# An antibody Fv against a PadR family regulator

The target is a bacterial PadR family transcriptional regulator: MAAPNVYDSACSARLALELIASKWAMLILPALSAGPMRNSALLRKIGGISQKMLTQTLKDLERNGLVIRRDMQTVPPHVEYSLSKLGASLSEALITLDLWAERYSDDLDAARGRFDAGLRP

The starting antibody Fv is: VH: EVQLQESGPGLVKPSQSLSLTCTVTGYSSDLPYHLNWLRQLPGNKLEWMGYINNAGDTYYNPSLKRRISITRDTSKNQFFLQLNSVTTEDTATYYCARGRSLVASVAAYWGQGTSVTVSS VL: DIQMTQTTSSLSASLGDRVTISCRASQDLSKGLNWYQQKPDGTVKLLIYYISHLNSGVPSRFSGSGSGTDYSLTISNLDQDDIATYFCQQIYNEPLTFGGGTKLEIK

Predicted structure:
Amino acid sequence: MAAPNVYDSACSARLALELIASKWAMLILPALSAGPMRNSALLRKIGGISQKMLTQTLKDLERNGLVIRRDMQTVPPHVEYSLSKLGASLSEALITLDLWAERYSDDLDAARGRFDAGLRP
Amino acid sequence: EVQLQESGPGLVKPSQSLSLTCTVTGYSSDLPYHLNWLRQLPGNKLEWMGYINNAGDTYYNPSLKRRISITRDTSKNQFFLQLNSVTTEDTATYYCARGRSLVASVAAYWGQGTSVTVSS
Amino acid sequence: DIQMTQTTSSLSASLGDRVTISCRASQDLSKGLNWYQQKPDGTVKLLIYYISHLNSGVPSRFSGSGSGTDYSLTISNLDQDDIATYFCQQIYNEPLTFGGGTKLEIK
């Protein structure tokens, strides 16, 4: 079996990277780090995602082993979503990236400003 | 860096409405975050009042739900609190706070707070 | 509503001490527990989110732990700048309730 290669479009490592490039997957995984949530709670916390998009993204995350769907088998139906161990690991990586982006946002703005004005370091 | 500043009248008479503005500067993002309003009542009692998300949906503390309104003007990065029919029990320091991009519901950035007294 | 209890309202300690501040929830929060520091001038900062994640710029002498209904904030090597009131908050379910606070003083 060949080593993981993100430049191979069929490789599982590549597919994982493509999944987190999705805006909605990037938002859902960190939200679930707070704990298991129903679909309605995720709609509330993320804001701006459609029900259809949320359902589709959750199915994609479940298919990739990142999210666990648990049917509580109640009446009325109660379904919760949580992070798998793998999903929690990925969520930590996303949170770290978020911290980096927020920490350096002023530096990034300054760099873009210099570039747009034709100034180079 | 993200900065928040509360503004508004420091004194409001009973039965009137309290109106506050939160101005957010430093970071502009299309990613979701919650803008929360909170207050600190006498005795160090912090109370979450409600939030507004990026879609404009609001969620309020049930203790305030008939008196509170949170709105926004996204073109000016401003958020507004209105609390109707105030009493002396509403005397508090009021804060706005917002989340970070990917942890939108976590109140990572806080304003300095503004003191509001409800008195005749 | 989820009730958050900090039974210790005030705590005195010496510089260099290790202190632990407790927080109890009326139900399991999973990982939806945050800690905040409020300085005497009223400014509030997020210290820790999701039980144990340090916020950006927070010294590593702060740590959080806990599970289920019992949570703790630990401050090692207590410093003068740590004079503050510390609050827990649950973010599992709205309303997003706070504990009553624990005021830390240096003796």
């Amino acid at each position: 079996m060949a080593a993981p290669n993100v430049y191979d479009s069929a490789c599982s490592a590549r597919l994982a990277l493509e999944l987190i490039a999705s805006k909605w997957a990037m938002l859902i995984l960190p939200a679930l780090s707070a704990g298991p949530m129903r679909n309605s709670a995720l709609l509330r916390k993320i804001g701006g995602i459609s029900q259809k998009m949320l359902t589709q993204t959750l199915k994609d995350l479940e298919r990739n082993g990142l999210v666990i769907r648990r049917d509580m088998q109640t009446v009325p139906p109660h379904v919760e979503y949580s992070l798998s161990k793998l999903g929690a690991s990925l969520s930590e990586a996303l949170i770290t990236l978020d911290l980096w982006a927020e920490r350096y946002s002023d530096d990034l703005d300054a760099a873009r400003g210099r570039f747009d004005a034709g100034l180079r370091p | 860096e993200v900065q928040l500043q509360e503004s508004g009248p420091g004194l409001v008479k009973p039965s009137q409405s309290l109106s506050l503005t939160c101005t957010v500067t430093g970071y502009s993002s299309d990613l979701p975050y919650h803008l929360n309003w909170l207050r600190q009542l006498p005795g160090n009692k912090l109370e979450w009042m409600g939030y507004i998300n990026n879609a404009g949906d609001t969620y309020y503390n049930p203790s305030l739900k008939r008196r509170i309104s949170i709105t926004r003007d996204t073109s000016k990065n401003q958020f507004f609190l209105q609390l109707n029919s105030v009493t002396t029990e509403d005397t508090a320091t009021y804060y706005c706070a917002r989340g970070r991009s990917l942890v939108a519901s976590v109140a990572a950035y806080w304003g300095q707070g503004t003191s509001v007294t409800v008195s005749s | 509503d989820i009730q958050m209890t900090q039974t210790t309202s005030s705590l005195s300690a010496s510089l260099g001490d290790r202190v632990t501040i407790s927080c109890r929830a009326s139900q399991d929060l999973s990982k939806g527990l945050n800690w905040y520091q409020q300085k005497p001038d009223g400014t509030v900062k997020l210290l820790i989110y999701y039980i144990s994640h340090l916020n950006s710029g927070v010294p590593s002498r702060f740590s959080g732990s806990g599970s289920g209904t019992d949570y703790s904030l630990t401050i090692s090597n207590l410093d003068q700048d740590d004079i503050a009131t510390y609050f827990c908050q649950q973010i599992y379910n709205e309303p997003l309730t706070f504990g009553g606070g624990t005021k830390l003083e240096i003796k």

Antibody residues carry the prefix H: (heavy chain) or L: (light chain), and target residues have none. Numbering is sequential along each chain.

The site is mostly helical. H:Leu102 lies against a largely nonpolar patch that includes Met26, Pro30 and Leu94, while H:Arg100 and H:Tyr109 engage the acidic Asp98 and Glu102. CDR-H1 and CDR-H2 meet the basic pair Arg44 and Lys45, and the light chain covers Ser33, Ala34, Glu92 and Ile95.

All structures and outcomes here are computed predictions, and none was measured in an experiment. Each variant is made from the running best, initially the starting design, and compared with it.

## 1. H:H34E/H:Y59G

What follows from glutamate in CDR-H1 and glycine in CDR-H2?

Prediction: The variant ranks worse. H:His34 lay against Lys45 and hydrogen-bonded to its backbone, and H:Tyr59 rested on Arg44. No reliable structure emerges, but losing both rings may cost more than an acid near Lys45 can repay.

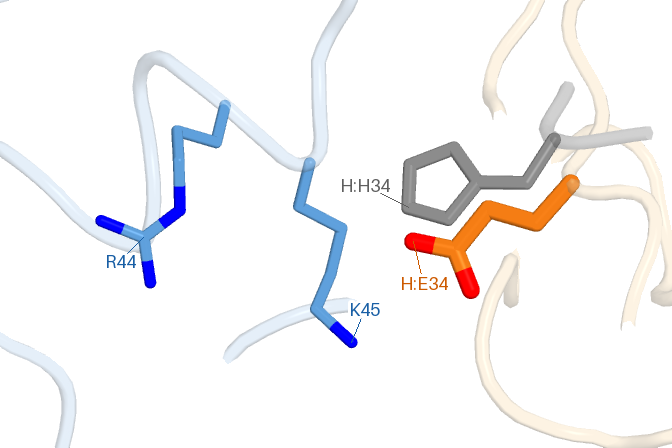
H:H34E near Arg44 and Lys45, with the old side chain gray, the new one orange and target residues blue. Each close-up shows one of several predicted models, with close polar atoms joined by dashes; some don't hold up in repeat predictions, and the text doesn't count them.

## 2. H:Y51W/L:S56E

How does the design fare with tryptophan in CDR-H2 and glutamate in CDR-L2?

Prediction: Computed binding goes down sharply. H:Tyr51 only grazed Arg44, as L:Ser56 did Leu99, and the new arrangement is uncertain. Crowding by tryptophan and repulsion from nearby Glu102 are both possible causes.

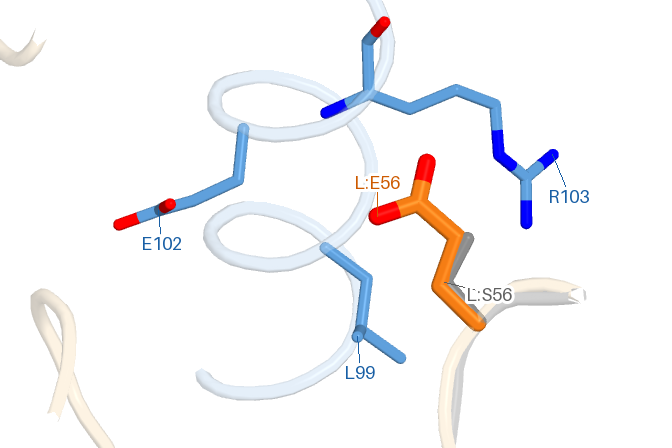
L:S56E overlaid on the earlier pose, with Leu99, Glu102 and Arg103.

## 3. H:H34R/H:R100L

What if CDR-H1 takes an arginine while CDR-H3 exchanges one for leucine?

Prediction: The pair is predicted to be very harmful, and the complex cannot be modelled with confidence. Leucine cannot keep the salt bridge from H:Arg100 to Asp98, and H:Arg34 would bring positive charge toward Lys45. Either could be responsible.

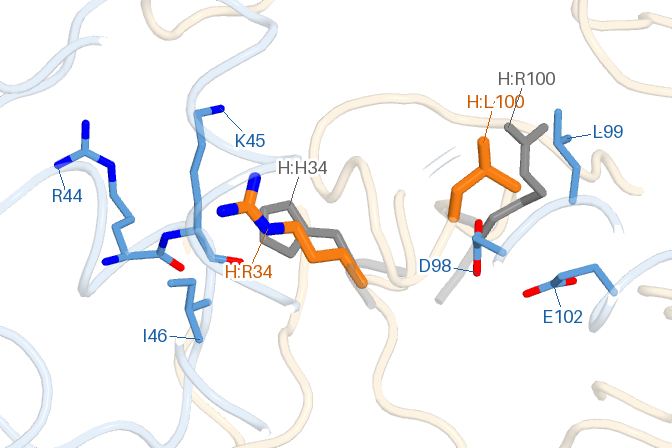
H:H34R/H:R100L overlaid on the earlier pose, with Arg44, Lys45, Asp98 and Glu102.

## 4. H:V103T

Does replacing a CDR-H3 valine with the similarly shaped but polar threonine matter?

Prediction: It ranks about the same and is not kept. Valine just brushed Asp98, whereas threonine rests against Ile95. The salt bridge between H:Arg100 and Asp98 disappears, perhaps offsetting the new contact.

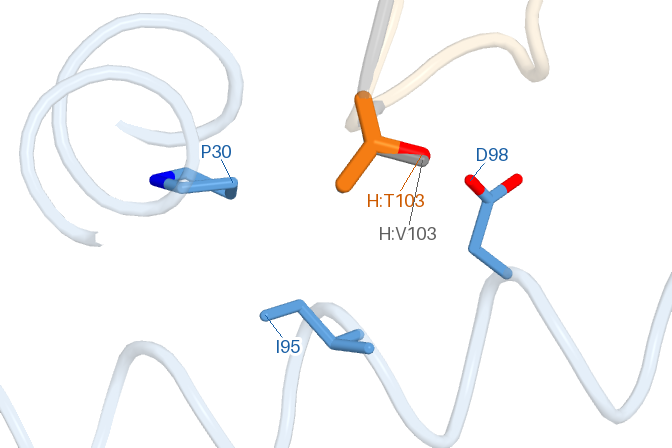
H:V103T with Pro30, Ile95 and Asp98.

## 5. H:N53S/H:L102Y

What is the effect of serine in CDR-H2 together with tyrosine in CDR-H3?

Prediction: This variant comes out far behind, with no dependable pose. H:Asn53 hydrogen-bonded to the Arg44 backbone, and H:Leu102 nestled among Met26, Pro30, Leu94 and Asp98. Serine may be too short for the first role, or tyrosine too large for the second.

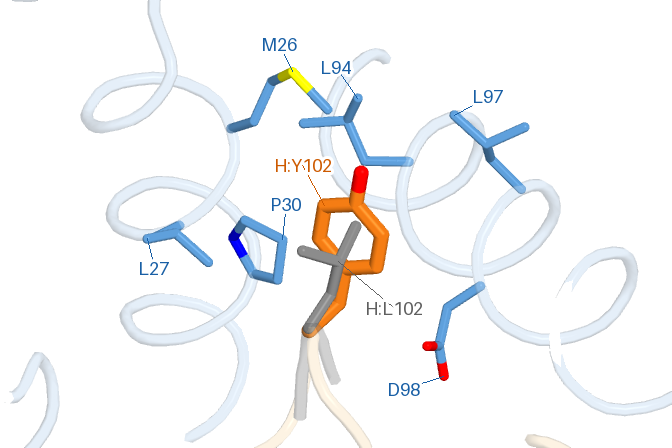
H:L102Y with Met26, Leu27, Pro30, Leu94 and Asp98.

## 6. H:P32Y/H:Y59D

Where do tyrosine in CDR-H1 and aspartate in CDR-H2 leave the design?

Prediction: They are predicted to destabilize the complex greatly. H:Pro32 touched Leu27, and H:Tyr59 lay along Arg44. The new contacts are unknown, but removing proline could reshape the loop, and aspartate offers little of a ring's packing surface.

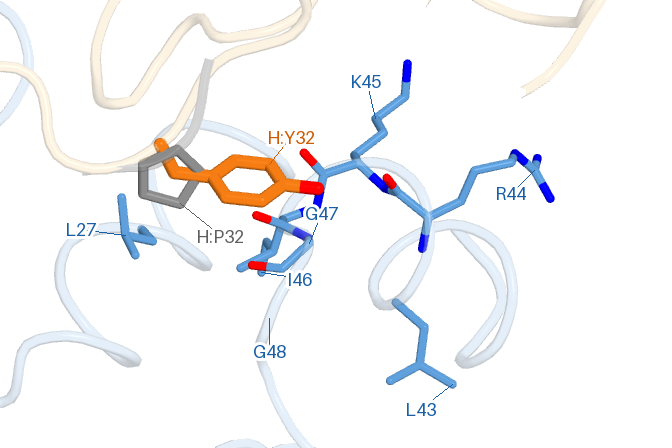
H:P32Y overlaid on the earlier pose, with Leu27 and the stretch from Leu43 to Gly48.

## 7. H:S105Y/L:G32I

What happens when small residues in CDR-H3 and CDR-L1 are both enlarged?

Prediction: The variant ranks far worse. H:Ser105 skimmed Lys45, and L:Gly32 shared a backbone hydrogen bond with Ala34. Added bulk may block that close approach, though no trustworthy structure is available to show it.

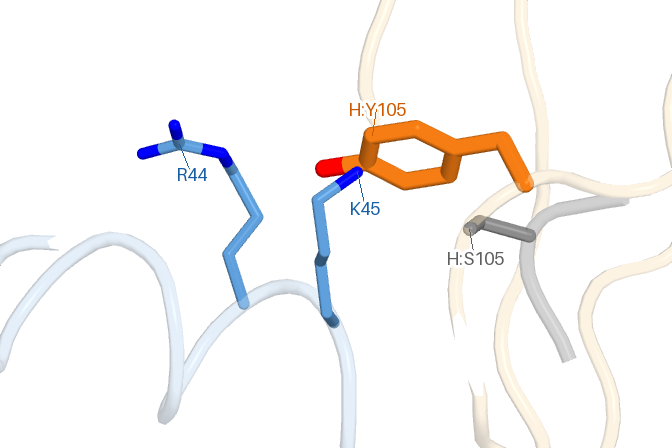
H:S105Y overlaid on the earlier pose, with Arg44 and Lys45.

## 8. H:H34L/H:Y59F

What follows from leucine in CDR-H1 and phenylalanine in CDR-H2?

Prediction: Computed binding goes up sharply, and this becomes the running best. H:Leu34 gives up the hydrogen bond to the Lys45 backbone but still lies against that residue, and H:Phe59 stays on Arg44. Nonpolar side chains may suit the long hydrocarbon stems of these basic residues, although neither mutation can be credited alone.

Elsewhere, H:Tyr51 gains a hydrogen bond to Arg44, and H:Leu102 trades Pro30 for Leu27. Backbone hydrogen bonds from L:Lys31 to Ala34 and from H:Glu1 to Asp106 are lost, with the latter two acids left close together.

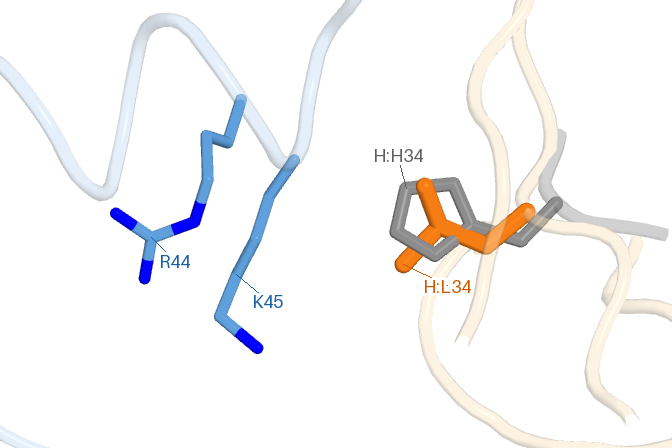
H:H34L with Arg44 and Lys45.

## 9. L:H53A

With H:H34L/H:Y59F carried forward, what does trimming a CDR-L2 histidine to alanine do?

Prediction: The mutation is predicted to be harmful. Histidine hydrogen-bonded to Glu92 and leaned on Ile95, while alanine makes no lasting contact. L:Lys31 also loses its links to Ser33 and Glu92, and extra CDR-H3 packing apparently does not compensate.

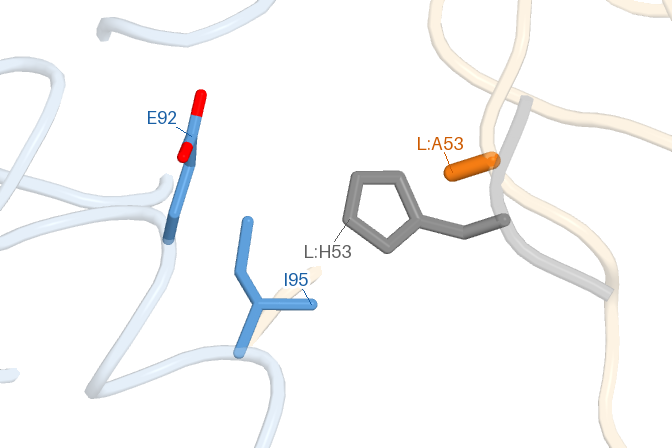
L:H53A with Glu92 and Ile95.

## 10. H:S101R

How does another arginine in CDR-H3 affect the complex?

Prediction: Computed binding is essentially unchanged, so the running best stands. Serine hydrogen-bonded to Glu102, but arginine only skirts Leu27, Asp98 and Ala101, forming no salt bridge despite the acids nearby. Gains and losses elsewhere seem to balance.

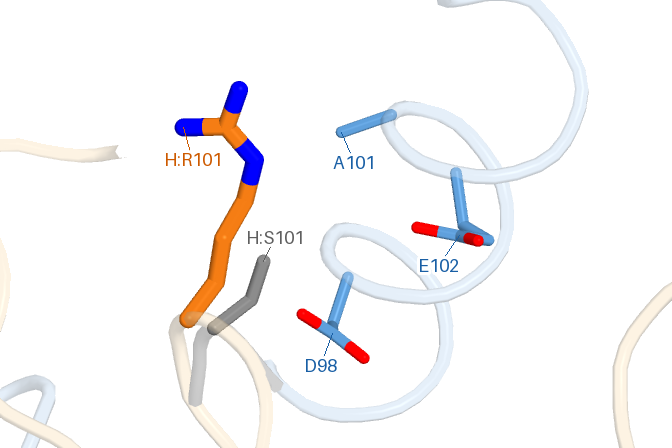
H:S101R with Asp98, Ala101 and Glu102.

## 11. H:S105Y

What does this CDR-H3 tyrosine do without the light-chain mutation of variant 7?

Prediction: It comes out behind. Tyrosine presses against Lys45, which serine scarcely reached, and other contacts are unchanged. The contacts do not explain the decline.

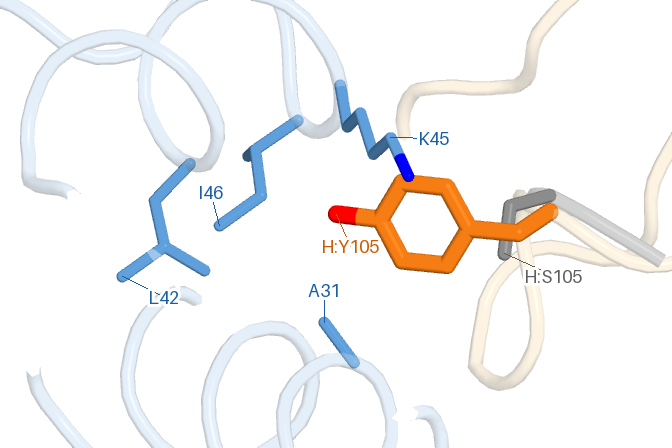
H:S105Y with Ala31, Leu42, Lys45 and Ile46.

## 12. H:N53Y/L:G32N

How do tyrosine in CDR-H2 and asparagine in CDR-L1 fare together?

Prediction: They rank far worse, leaving the binding geometry unresolved. H:Asn53 bonded to the Arg44 backbone and touched Gly47, while L:Gly32 sat at the edge of Ser33 and Ala34. Both positions may lack room for a larger residue.

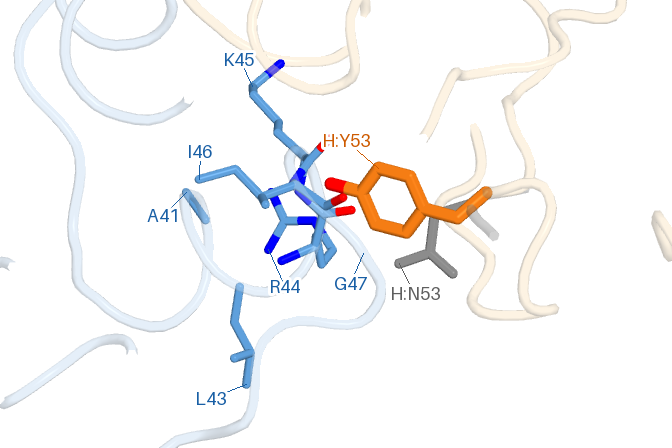
H:N53Y overlaid on the earlier pose, with Arg44, Lys45 and Gly47.

## 13. L:G32D

What if the same CDR-L1 glycine alone becomes aspartate?

Prediction: This is predicted to destabilize the complex severely. Glycine made only faint contact with Ser33 and Ala34, and the variant cannot be placed reliably. A need for minimal size or glycine's backbone flexibility would fit both this result and the paired mutations to isoleucine and asparagine.

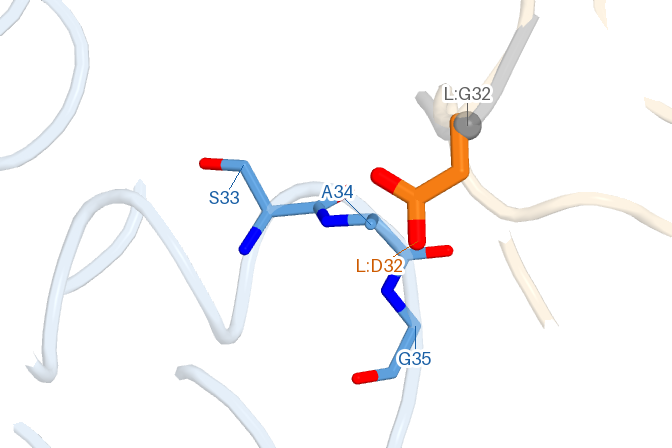
L:G32D overlaid on the earlier pose, with Ser33, Ala34 and Gly35.

## 14. H:S101L/H:V103L

What comes of two more leucines in CDR-H3?

Prediction: They are predicted to be harmless but bring no clear gain, and are not kept. H:Leu101 meets Glu102 through packing and a backbone hydrogen bond, replacing serine's bond. H:Leu103 reaches Pro30, Ile95 and Asp98, well beyond valine's reach. Lost contacts from H:Leu102 to Leu27 and from L:Tyr49 to Leu99 may cancel the benefit.

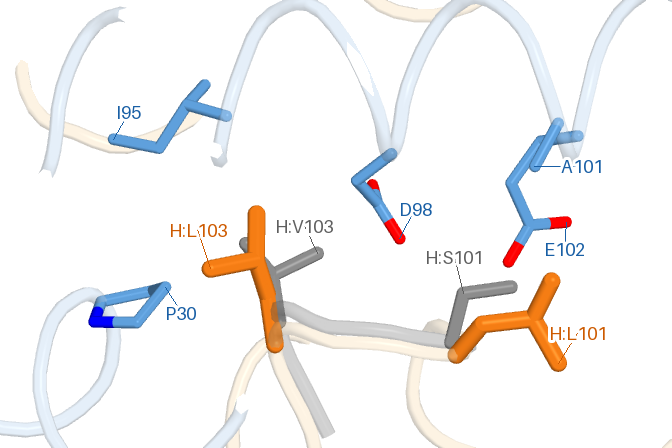
H:S101L/H:V103L with Pro30, Ile95, Asp98 and Glu102.

## 15. L:S30N

What is the effect of exchanging serine for asparagine in CDR-L1?

Prediction: Computed binding goes down steeply. Serine lightly touched the stretch from Ser33 to Pro36, and asparagine settles on Gly35 and Pro36. L:Lys31 loses its backbone bond to Ser33, L:Ile91 leaves Ala34, and H:Leu102 leaves Leu27. The larger side chain may nudge its neighbors out of position.

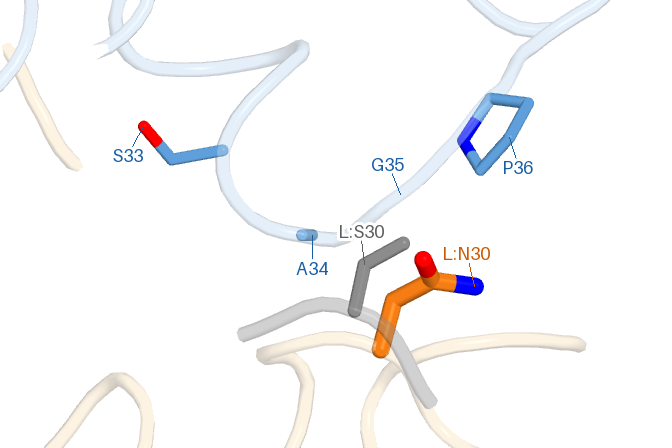
L:S30N with Ser33, Ala34, Gly35 and Pro36.

## 16. L:Y49W

How does tryptophan compare with tyrosine at this framework position?

Prediction: Tryptophan ranks far worse. Tyrosine spanned Ile95 and Leu99, but the larger ring keeps only Ile95. L:His53 also loses Ile95, L:Lys31 its bond to Ser33, and H:Arg100 its contact with Glu102, suggesting a poor fit that spreads across the interface.

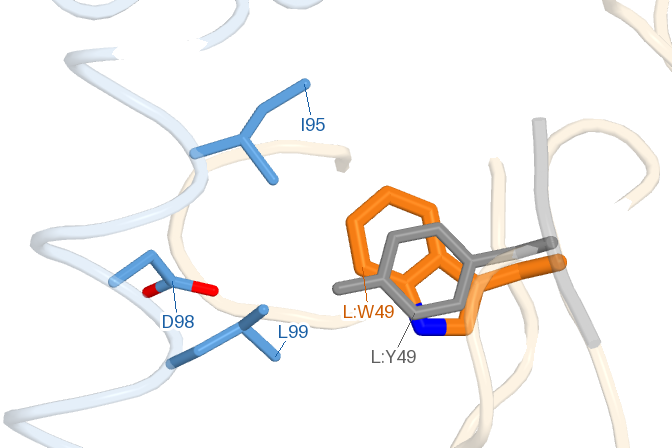
L:Y49W with Ile95, Asp98 and Leu99.

## 17. H:A104P

What happens when proline replaces alanine in CDR-H3?

Prediction: The variant comes out ahead and becomes the running best. Alanine hardly reached Lys45, whereas proline fits against both Ala31 and Lys45. H:Leu102 exchanges Met26 for Pro30, H:Tyr109 gains packing with Glu102, and L:Tyr49 hydrogen-bonds to Asp98. The ring may fill a small gap while steadying the loop.

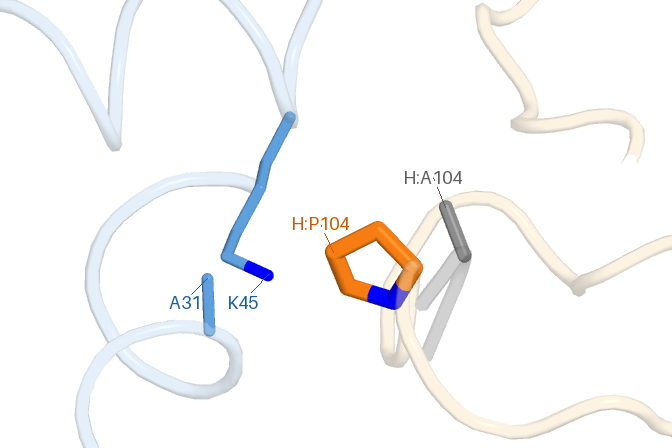
H:A104P with Ala31 and Lys45.

## What the predictions favor

The overall best design carries H:H34L/H:Y59F/H:A104P and ranks far better than the start: VH: EVQLQESGPGLVKPSQSLSLTCTVTGYSSDLPYLLNWLRQLPGNKLEWMGYINNAGDTFYNPSLKRRISITRDTSKNQFFLQLNSVTTEDTATYYCARGRSLVPSVAAYWGQGTSVTVSS VL: DIQMTQTTSSLSASLGDRVTISCRASQDLSKGLNWYQQKPDGTVKLLIYYISHLNSGVPSRFSGSGSGTDYSLTISNLDQDDIATYFCQQIYNEPLTFGGGTKLEIK

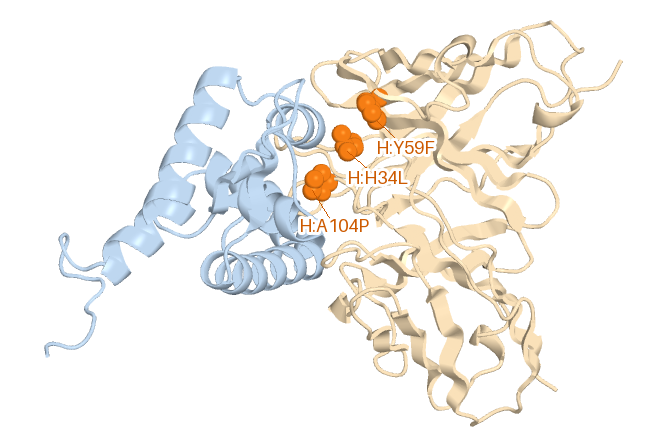
The whole final complex, with the target pale blue, the binder pale orange and side chains that differ from the start as orange spheres.

Around Arg44 and Lys45, the predictions favor nonpolar packing from H:Leu34 and H:Phe59, tested only together, and from H:Pro104. Polar partners complete this region: H:Tyr51, H:Asn53 and H:Ser105 supply hydrogen bonds, and L:Glu94 supplies salt bridges.

On the helical surface, the favored design sets H:Leu102 against Leu27, Pro30 and Leu94, and the rings of L:Tyr49, L:Tyr50 and L:His53 against Ile95. The target's acids meet positive charges or hydrogen-bond donors, with H:Arg100 at Asp98, H:Tyr109 at Glu102, and L:His53 and L:Lys31 at Glu92. Beside Ser33 to Pro36, the small L:Ser30 and L:Gly32 are preferred.

The predictions argue against enlarging those two residues, putting bulkier rings at L:Tyr49 or H:Ser105, or trimming L:His53. Charged replacements for H:His34 also fare poorly, though only paired mutations test them. H:Ser101 and H:Val103 tolerate the changes tried without benefit, so extra contact alone does not ensure stronger predicted binding.